A glutamate on a helix of the target, a DeoR-like transcriptional repressor C-terminal sensor domain-containing protein, sits amid the loops of the starting antibody Fv. All structures and binding outcomes here come from prediction, and nothing has been measured.

Target sequence: MGPVADQAIAALHFDLLFLGVHGISVEAGLSTPNLAEAETNRRLVQSARRVVVVADHTKWGTVGLSSFASLGQVDTLVTDSGLPQEARAEVSEHLRRLVVAGEPAEL

Starting Fv: VH: QVQLQQPGTDLVKPGASVKLSCKASGYDEEVPNMHWVKQRPGQGLEWIGNIDLETGYANQNEKFKNKATLTVDKSSSTAYMHLSSLTSEDSAVYYCAIMKYRLRYWGQGTTLTVSS VL: DIVMTQSQKFMSTSVGDRVSVTCKASQNVGDFLAWYQQKPGQSPKALIYSANKRLSGVPDRFTGSGSGTDFTLTISDVQSEDLTEYFCEQTIRRPYTFGGGTKLEIK

Backbone model:
Amino acid sequence: MGPVADQAIAALHFDLLFLGVHGISVEAGLSTPNLAEAETNRRLVQSARRVVVVADHTKWGTVGLSSFASLGQVDTLVTDSGLPQEARAEVSEHLRRLVVAGEPAEL
Amino acid sequence: QVQLQQPGTDLVKPGASVKLSCKASGYDEEVPNMHWVKQRPGQGLEWIGNIDLETGYANQNEKFKNKATLTVDKSSSTAYMHLSSLTSEDSAVYYCAIMKYRLRYWGQGTTLTVSS
Amino acid sequence: DIVMTQSQKFMSTSVGDRVSVTCKASQNVGDFLAWYQQKPGQSPKALIYSANKRLSGVPDRFTGSGSGTDFTLTISDVQSEDLTEYFCEQTIRRPYTFGGGTKLEIK
């Protein structure tokens, strides 16, 4: 993603952004091993009113090369039943909603 | 909108046990974790632990492992804290609280007095 | 455990002044820092979350700043109702810990 694409994103306002990530943790937030992807994702997150992260449980605790958002910028995390109860309890404190696929949602 | 209801006072004898309650209501979407905090007169705040009101999964401060037990009644949205082997050091105000993202609500606290 | 230090236990100020309450963490807490106000005989009331975000209904005169280990709550145009006690709290890592408090008093 080049400077022209970043400029176009900065001019946009999204109500809802769905985003996949390589890593998610409390301390590092959302991260990716790719610097260009990190910059693009940073711009996308800044342009969205609500951010929904979709990531399987293996991304929890993984830290990529570059962080691009804090958990405080994430509204909802959608993950799978492999996420341990300790991690669910921890991550749910830092965002509005945690959705675990394959289990009843408490919406 | 969120309300956390706690009894105002409780008076107990040394060596006894007590079960403090916190009823939560008014949360719109996700069921929150309930936190417990101790405040002795004229002193700071100590985090005791939290419990997931949906699942009953609890985390506790190591300092309180042998003093406090956290439980929940999901059907009534009520968190409980059982304090055992009470001494004068347990006399304090005990708050329940939600500390989830921007949802920051505290109960009015239960003043526990341990007196012979 | 992360120690939260508020080095000034008491601060003297006057109505209309600008005052800053400081809080220092023994370890990096990112932006997972909250500020609370507590009036005598009352439960804590949250003012700031995520280091610098005001909760709904909190007057503009309350401003949070800082990240990592050094944090400041600034009260511009101090009002008589602000002459009470303030605590910081970190929520990055269990056990969650609080500062010892700073009481604002009339000069």

That glutamate is E93. Numbering runs sequentially along each chain. Antibody residues are labelled heavy-chain or light-chain, and unlabelled residues belong to the target. Each mutant is compared with the parent, the best design up to that point.

Heavy-chain E29L+P32L replaces a CDR-H1 glutamate salt-bridged to R97 and a proline with no stable target contact. The modelled interaction gets much weaker, and no reliable pose emerges. Leucine cannot pair with arginine, and removing the proline may loosen the loop.

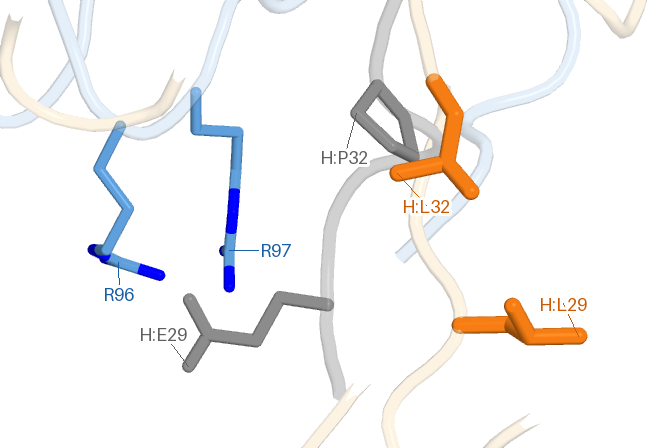
Heavy-chain E29L+P32L laid onto the parent's pose near R96 and R97, with old side chains gray, new ones orange and target residues blue. Throughout, dashed lines are the polar contacts of just the one model drawn; some don't hold up in repeat predictions, and the text doesn't count them.

In heavy-chain N33I+Y57H, the asparagine hydrogen-bonds to E93 and the A89 backbone, while the CDR-H2 tyrosine lies against Q85, E86 and A89. The mutant underperforms in silico. Its placement is uncertain, but isoleucine has no side-chain hydrogen-bond donor and histidine offers less packing surface.

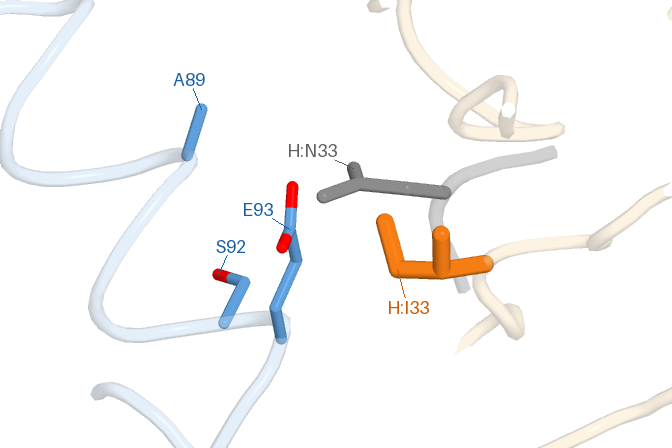
Heavy-chain N33I beside A89, S92 and E93.

Heavy-chain E30T+Y57K+A58T alters the same tyrosine, its non-contacting neighbour, and a glutamate that rests on R97 and hydrogen-bonds to the L98 backbone. This is expected to reduce affinity sharply. The model finds no dependable arrangement, perhaps because two packing residues change at once.

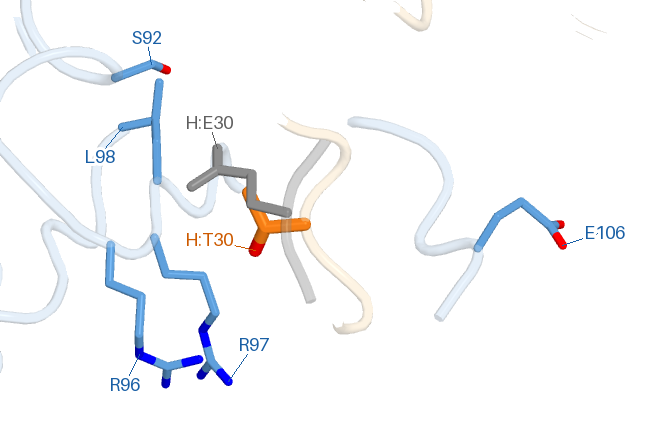
Heavy-chain E30T with S92, R96, R97, L98 and E106.

Heavy-chain E29L+E30T+Y101R removes both glutamates facing R97, along with a CDR-H3 tyrosine that packs against G72, H94 and L95 and hydrogen-bonds to the G72 and E93 backbones. The combination is predicted to impair binding. The new leucine and threonine only graze the target, and the arginine leans on R96, apparently too little to offset the losses.

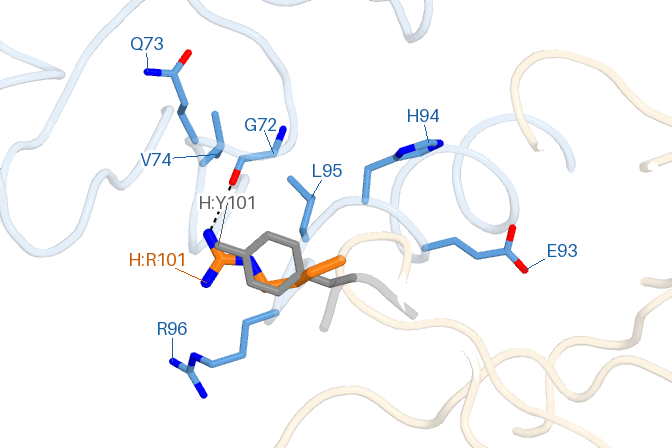
Heavy-chain Y101R among G72, Q73, V74 and E93 to R96.

Heavy-chain E29D+N33P+E54D shortens the partner of R97, replaces the asparagine bonded to E93, and shortens a glutamate with no lasting contact. The modelled interaction weakens. Heavy-chain D29 loses the salt bridge, heavy-chain P33 merely brushes S92, and heavy-chain D54 approaches the like-charged E106. These costs seem to outweigh new bonds to E93 from heavy-chain N50 and light-chain R94 and Y96.

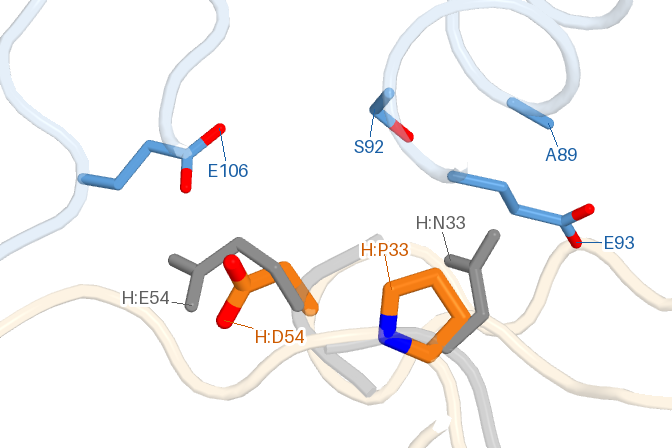
Heavy-chain N33P+E54D with A89, S92, E93 and E106.

With heavy-chain E30D+Y57V+Y101F, the residues affected are those touching R97 and L98, the helix around E86, and the patch from G72 to L95. The mutant falls far below the parent in silico and has no trustworthy pose. Each side chain shrinks, so reach and packing may both suffer.

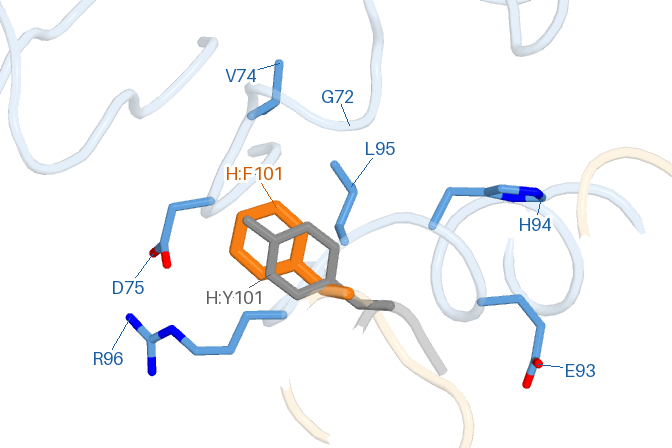
Heavy-chain Y101F near G72, V74, D75 and E93 to R96.

Heavy-chain H35N+N50V exchanges a histidine hydrogen-bonded to E93 and an asparagine at the edge of contact with it. Affinity is expected to fall. Yet heavy-chain N35 keeps the bond, the valine remains marginal, and light-chain R94 and Y96 also engage E93, so the contacts do not explain the result.

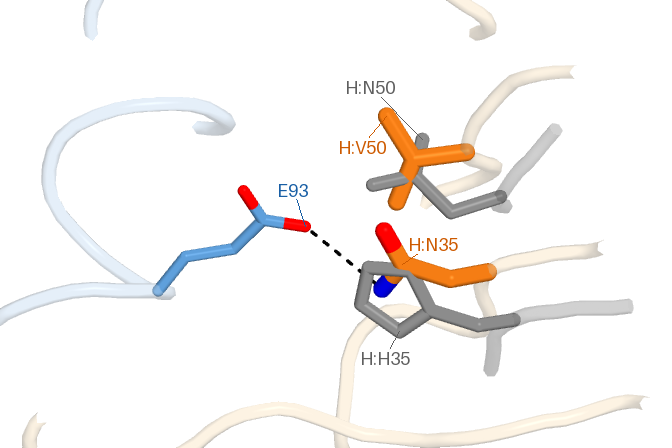
Heavy-chain H35N+N50V around E93.

Heavy-chain V31N+N33R is combined with light-chain F32T. The valine makes no persistent contact, the asparagine bonds to A89 and E93, and the CDR-L1 phenylalanine packs against V26 and H94. The modelled interaction gets stronger, and this mutant becomes the parent. Heavy-chain R33 forms salt bridges with E86 and E93 while lying across A89 and E90, whereas the other new residues make only faint contact. Heavy-chain N59 also gains a bond to E86, and heavy-chain R102 reaches G72 and H94. A long cation plausibly suits this acidic helix, although its effect is not isolated.

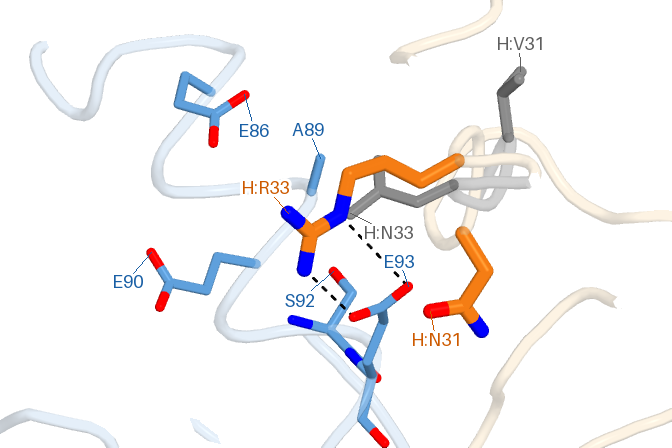
Heavy-chain V31N+N33R with E86, A89, E90, S92 and E93, the old binder laid onto the new pose.

Heavy-chain D52L+Y101Q replaces an aspartate close to the like-charged E86 and the tyrosine, which now packs on L95 and R96 and pairs backbones with E93. Predicted binding is essentially unchanged, so the parent stays. The leucine rests against Q85 and E86, and the glutamine keeps the backbone bond and touches H94. Relief of repulsion may be cancelled by other losses, including the bonds from heavy-chain R33 and N59 to E86.

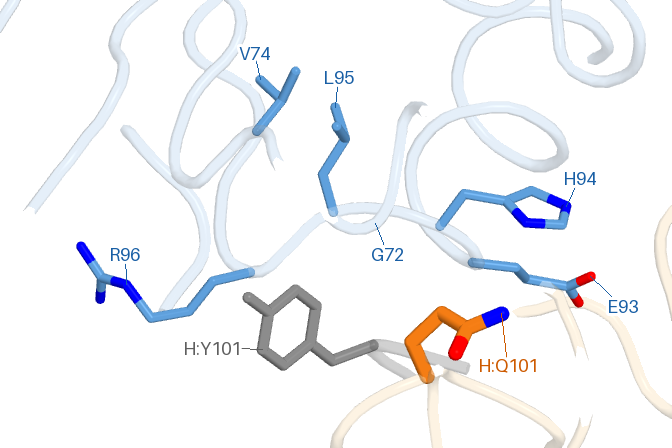
Heavy-chain Y101Q beside G72, V74 and E93 to R96.

Heavy-chain D52S+Y101R changes the same aspartate near E86 and the same tyrosine on L95 and R96. It outperforms the parent in silico and is carried forward. The serine stays clear of the target, the arginine retains the E93 backbone bond and R96 packing, and heavy-chain N31 gains a bond to the Q85 backbone. Removing a repulsive charge without adding bulk may help. Heavy-chain Y101R also appeared in an earlier mutant that underperformed, so its value may depend on its surroundings.

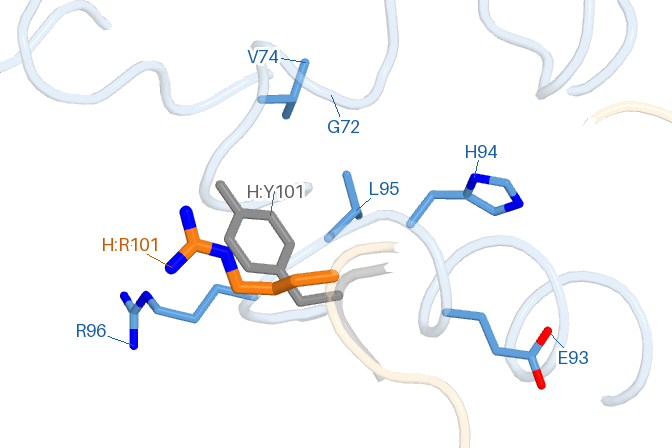
Heavy-chain Y101R with G72, V74 and E93 to R96.

In heavy-chain N31D+R33K, the asparagine bonds to Q85 and touches A89, while the arginine spans A89, E90 and E93 and salt-bridges E93. These substitutions are predicted to impair binding. The aspartate still bonds to Q85, though not to its backbone, and the lysine loses the salt bridge and E90 contact. Positive charge alone thus seems insufficient, and an added acid may also be unwelcome.

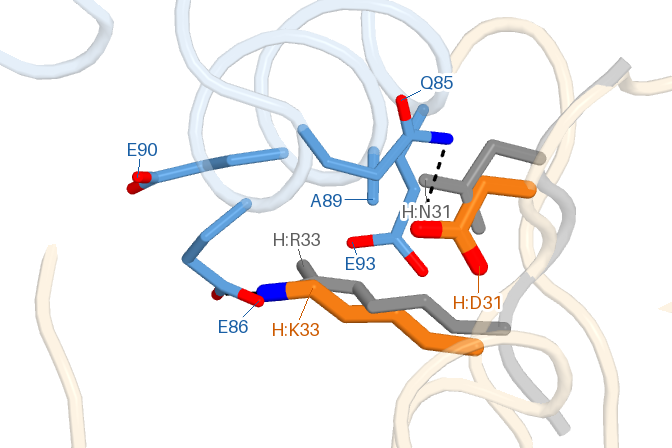
Heavy-chain N31D+R33K against Q85, E86, A89, E90 and E93.

Heavy-chain E30K+R101K is paired with light-chain T91D. The glutamate now lies near the acidic E103 and E106, the arginine contacts E93 and R96, and the threonine skims V26 and H94. A large drop in affinity is expected, and no pose is credible. The cause is unclear, since the charge reversal looks favourable on paper, but burying the new aspartate could be costly.

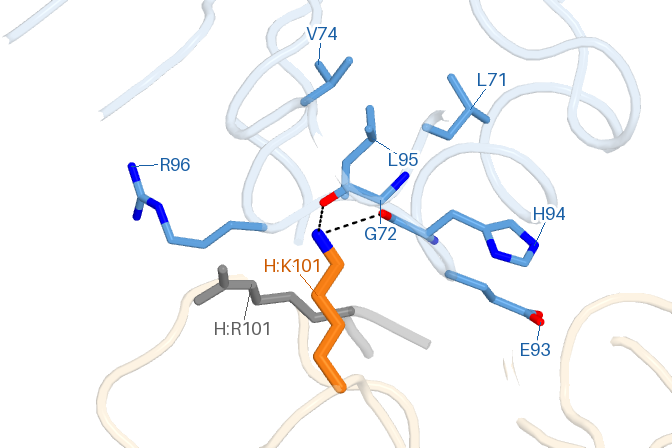
Heavy-chain R101K near L71, G72, V74 and E93 to R96.

Heavy-chain N31M+R101Y replaces the asparagine bonded to Q85 and reverts the arginine beside E93 and R96. The modelled interaction gets weaker. The tyrosine keeps the backbone bond and packs along H94 to R96, but the methionine finds no steady partner and heavy-chain R102 stops packing on G72. Losing the hold on Q85 may contribute.

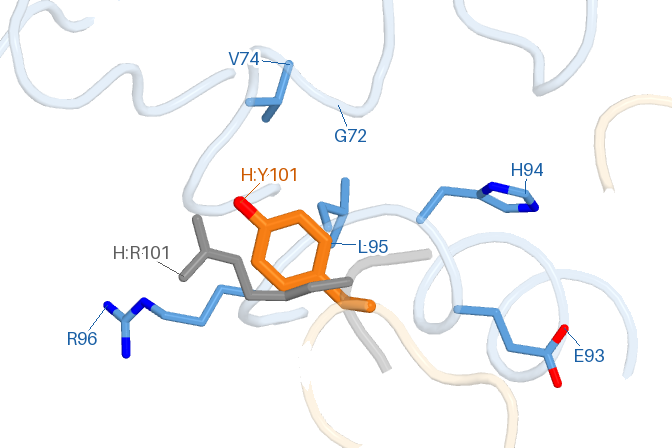
Heavy-chain R101Y with G72, V74 and E93 to R96.

Heavy-chain N31Y+R102I alters that asparagine at Q85 and A89, and an arginine that touches G72 and bonds to H94 and the E93 backbone. The pair is expected to enhance affinity and becomes the parent. The tyrosine hydrogen-bonds to R88 and packs against R88, A89 and L98, probably benefiting from a broad ring with a polar tip. The isoleucine makes no lasting contact, but heavy-chain K100 gains bonds to the S92 and R96 backbones, so either substitution could be responsible.

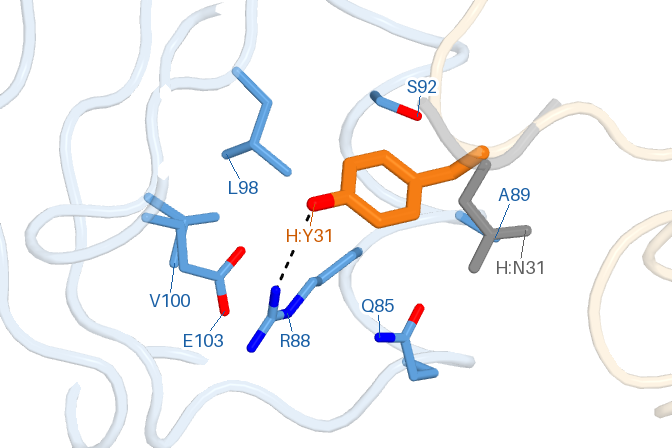
Heavy-chain N31Y among Q85, R88, A89, S92, L98, V100 and E103.

Heavy-chain Y31L+R33S removes the ring on R88, A89 and L98 and the salt bridge to E93. The mutant underperforms in silico. The leucine disengages, the serine scarcely reaches the helix, and light-chain K53 loses its bond to the G72 backbone. Added packing by heavy-chain H35 and M99 appears not to compensate.

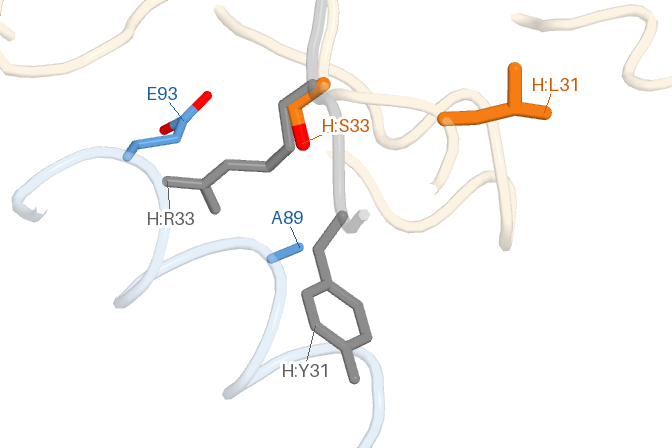
Heavy-chain Y31L+R33S with A89 and E93, the old binder laid onto the new pose.

Heavy-chain Y31L+R33Y changes the same partners of R88 and E93, while light-chain R93K replaces a CDR-L3 arginine salt-bridged to E27. The set is predicted to impair binding severely. The new tyrosine packs on A89 and E93 but cannot form an ion pair, and the leucine and lysine only brush E106 and E27, respectively. Losing salt bridges on both chains probably compounds the loss of the ring at R88.

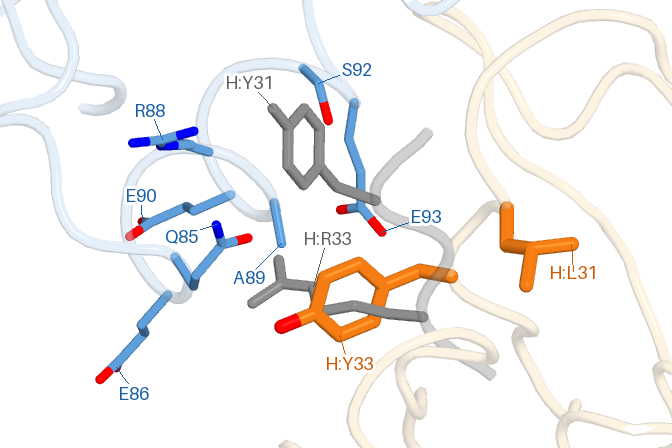
Heavy-chain Y31L+R33Y beside Q85, E86, R88, A89, E90, S92 and E93.

The best design carries heavy-chain V31Y+N33R+D52S+Y101R+R102I and light-chain F32T. It far outperforms the starting Fv in silico, with a confidently predicted interface.

Final Fv: VH: QVQLQQPGTDLVKPGASVKLSCKASGYDEEYPRMHWVKQRPGQGLEWIGNISLETGYANQNEKFKNKATLTVDKSSSTAYMHLSSLTSEDSAVYYCAIMKRILRYWGQGTTLTVSS VL: DIVMTQSQKFMSTSVGDRVSVTCKASQNVGDTLAWYQQKPGQSPKALIYSANKRLSGVPDRFTGSGSGTDFTLTISDVQSEDLTEYFCEQTIRRPYTFGGGTKLEIK

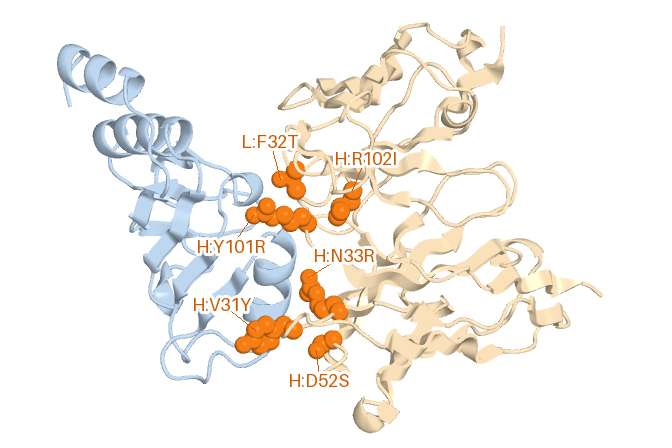
The whole final complex, with the target pale blue, the binder pale orange and side chains that differ from the start as orange spheres.

Because every mutant combines substitutions, preferences at single positions remain inferences. The predictions favour a binder centred on E93, with arginine at heavy-chain 33 for a salt bridge and histidine at heavy-chain 35 for a hydrogen bond. Tyrosine at heavy-chain 31 covers R88, A89 and L98, and tyrosine at heavy-chain 57 packs on E86. Heavy-chain K100 and R101 bond to exposed backbone at V74 and between S92 and R96. Light-chain R93 and R94 pair with E27 and E90, while light-chain D31 and K53 add hydrogen bonds at S70 and G72.

The predictions also favour a small neutral residue at heavy-chain 52 over an acid facing E86. They argue against shrinking the tyrosines at heavy-chain 31 and 57, stripping the arginines that meet the target's glutamates, or assuming that lysine can stand in for them.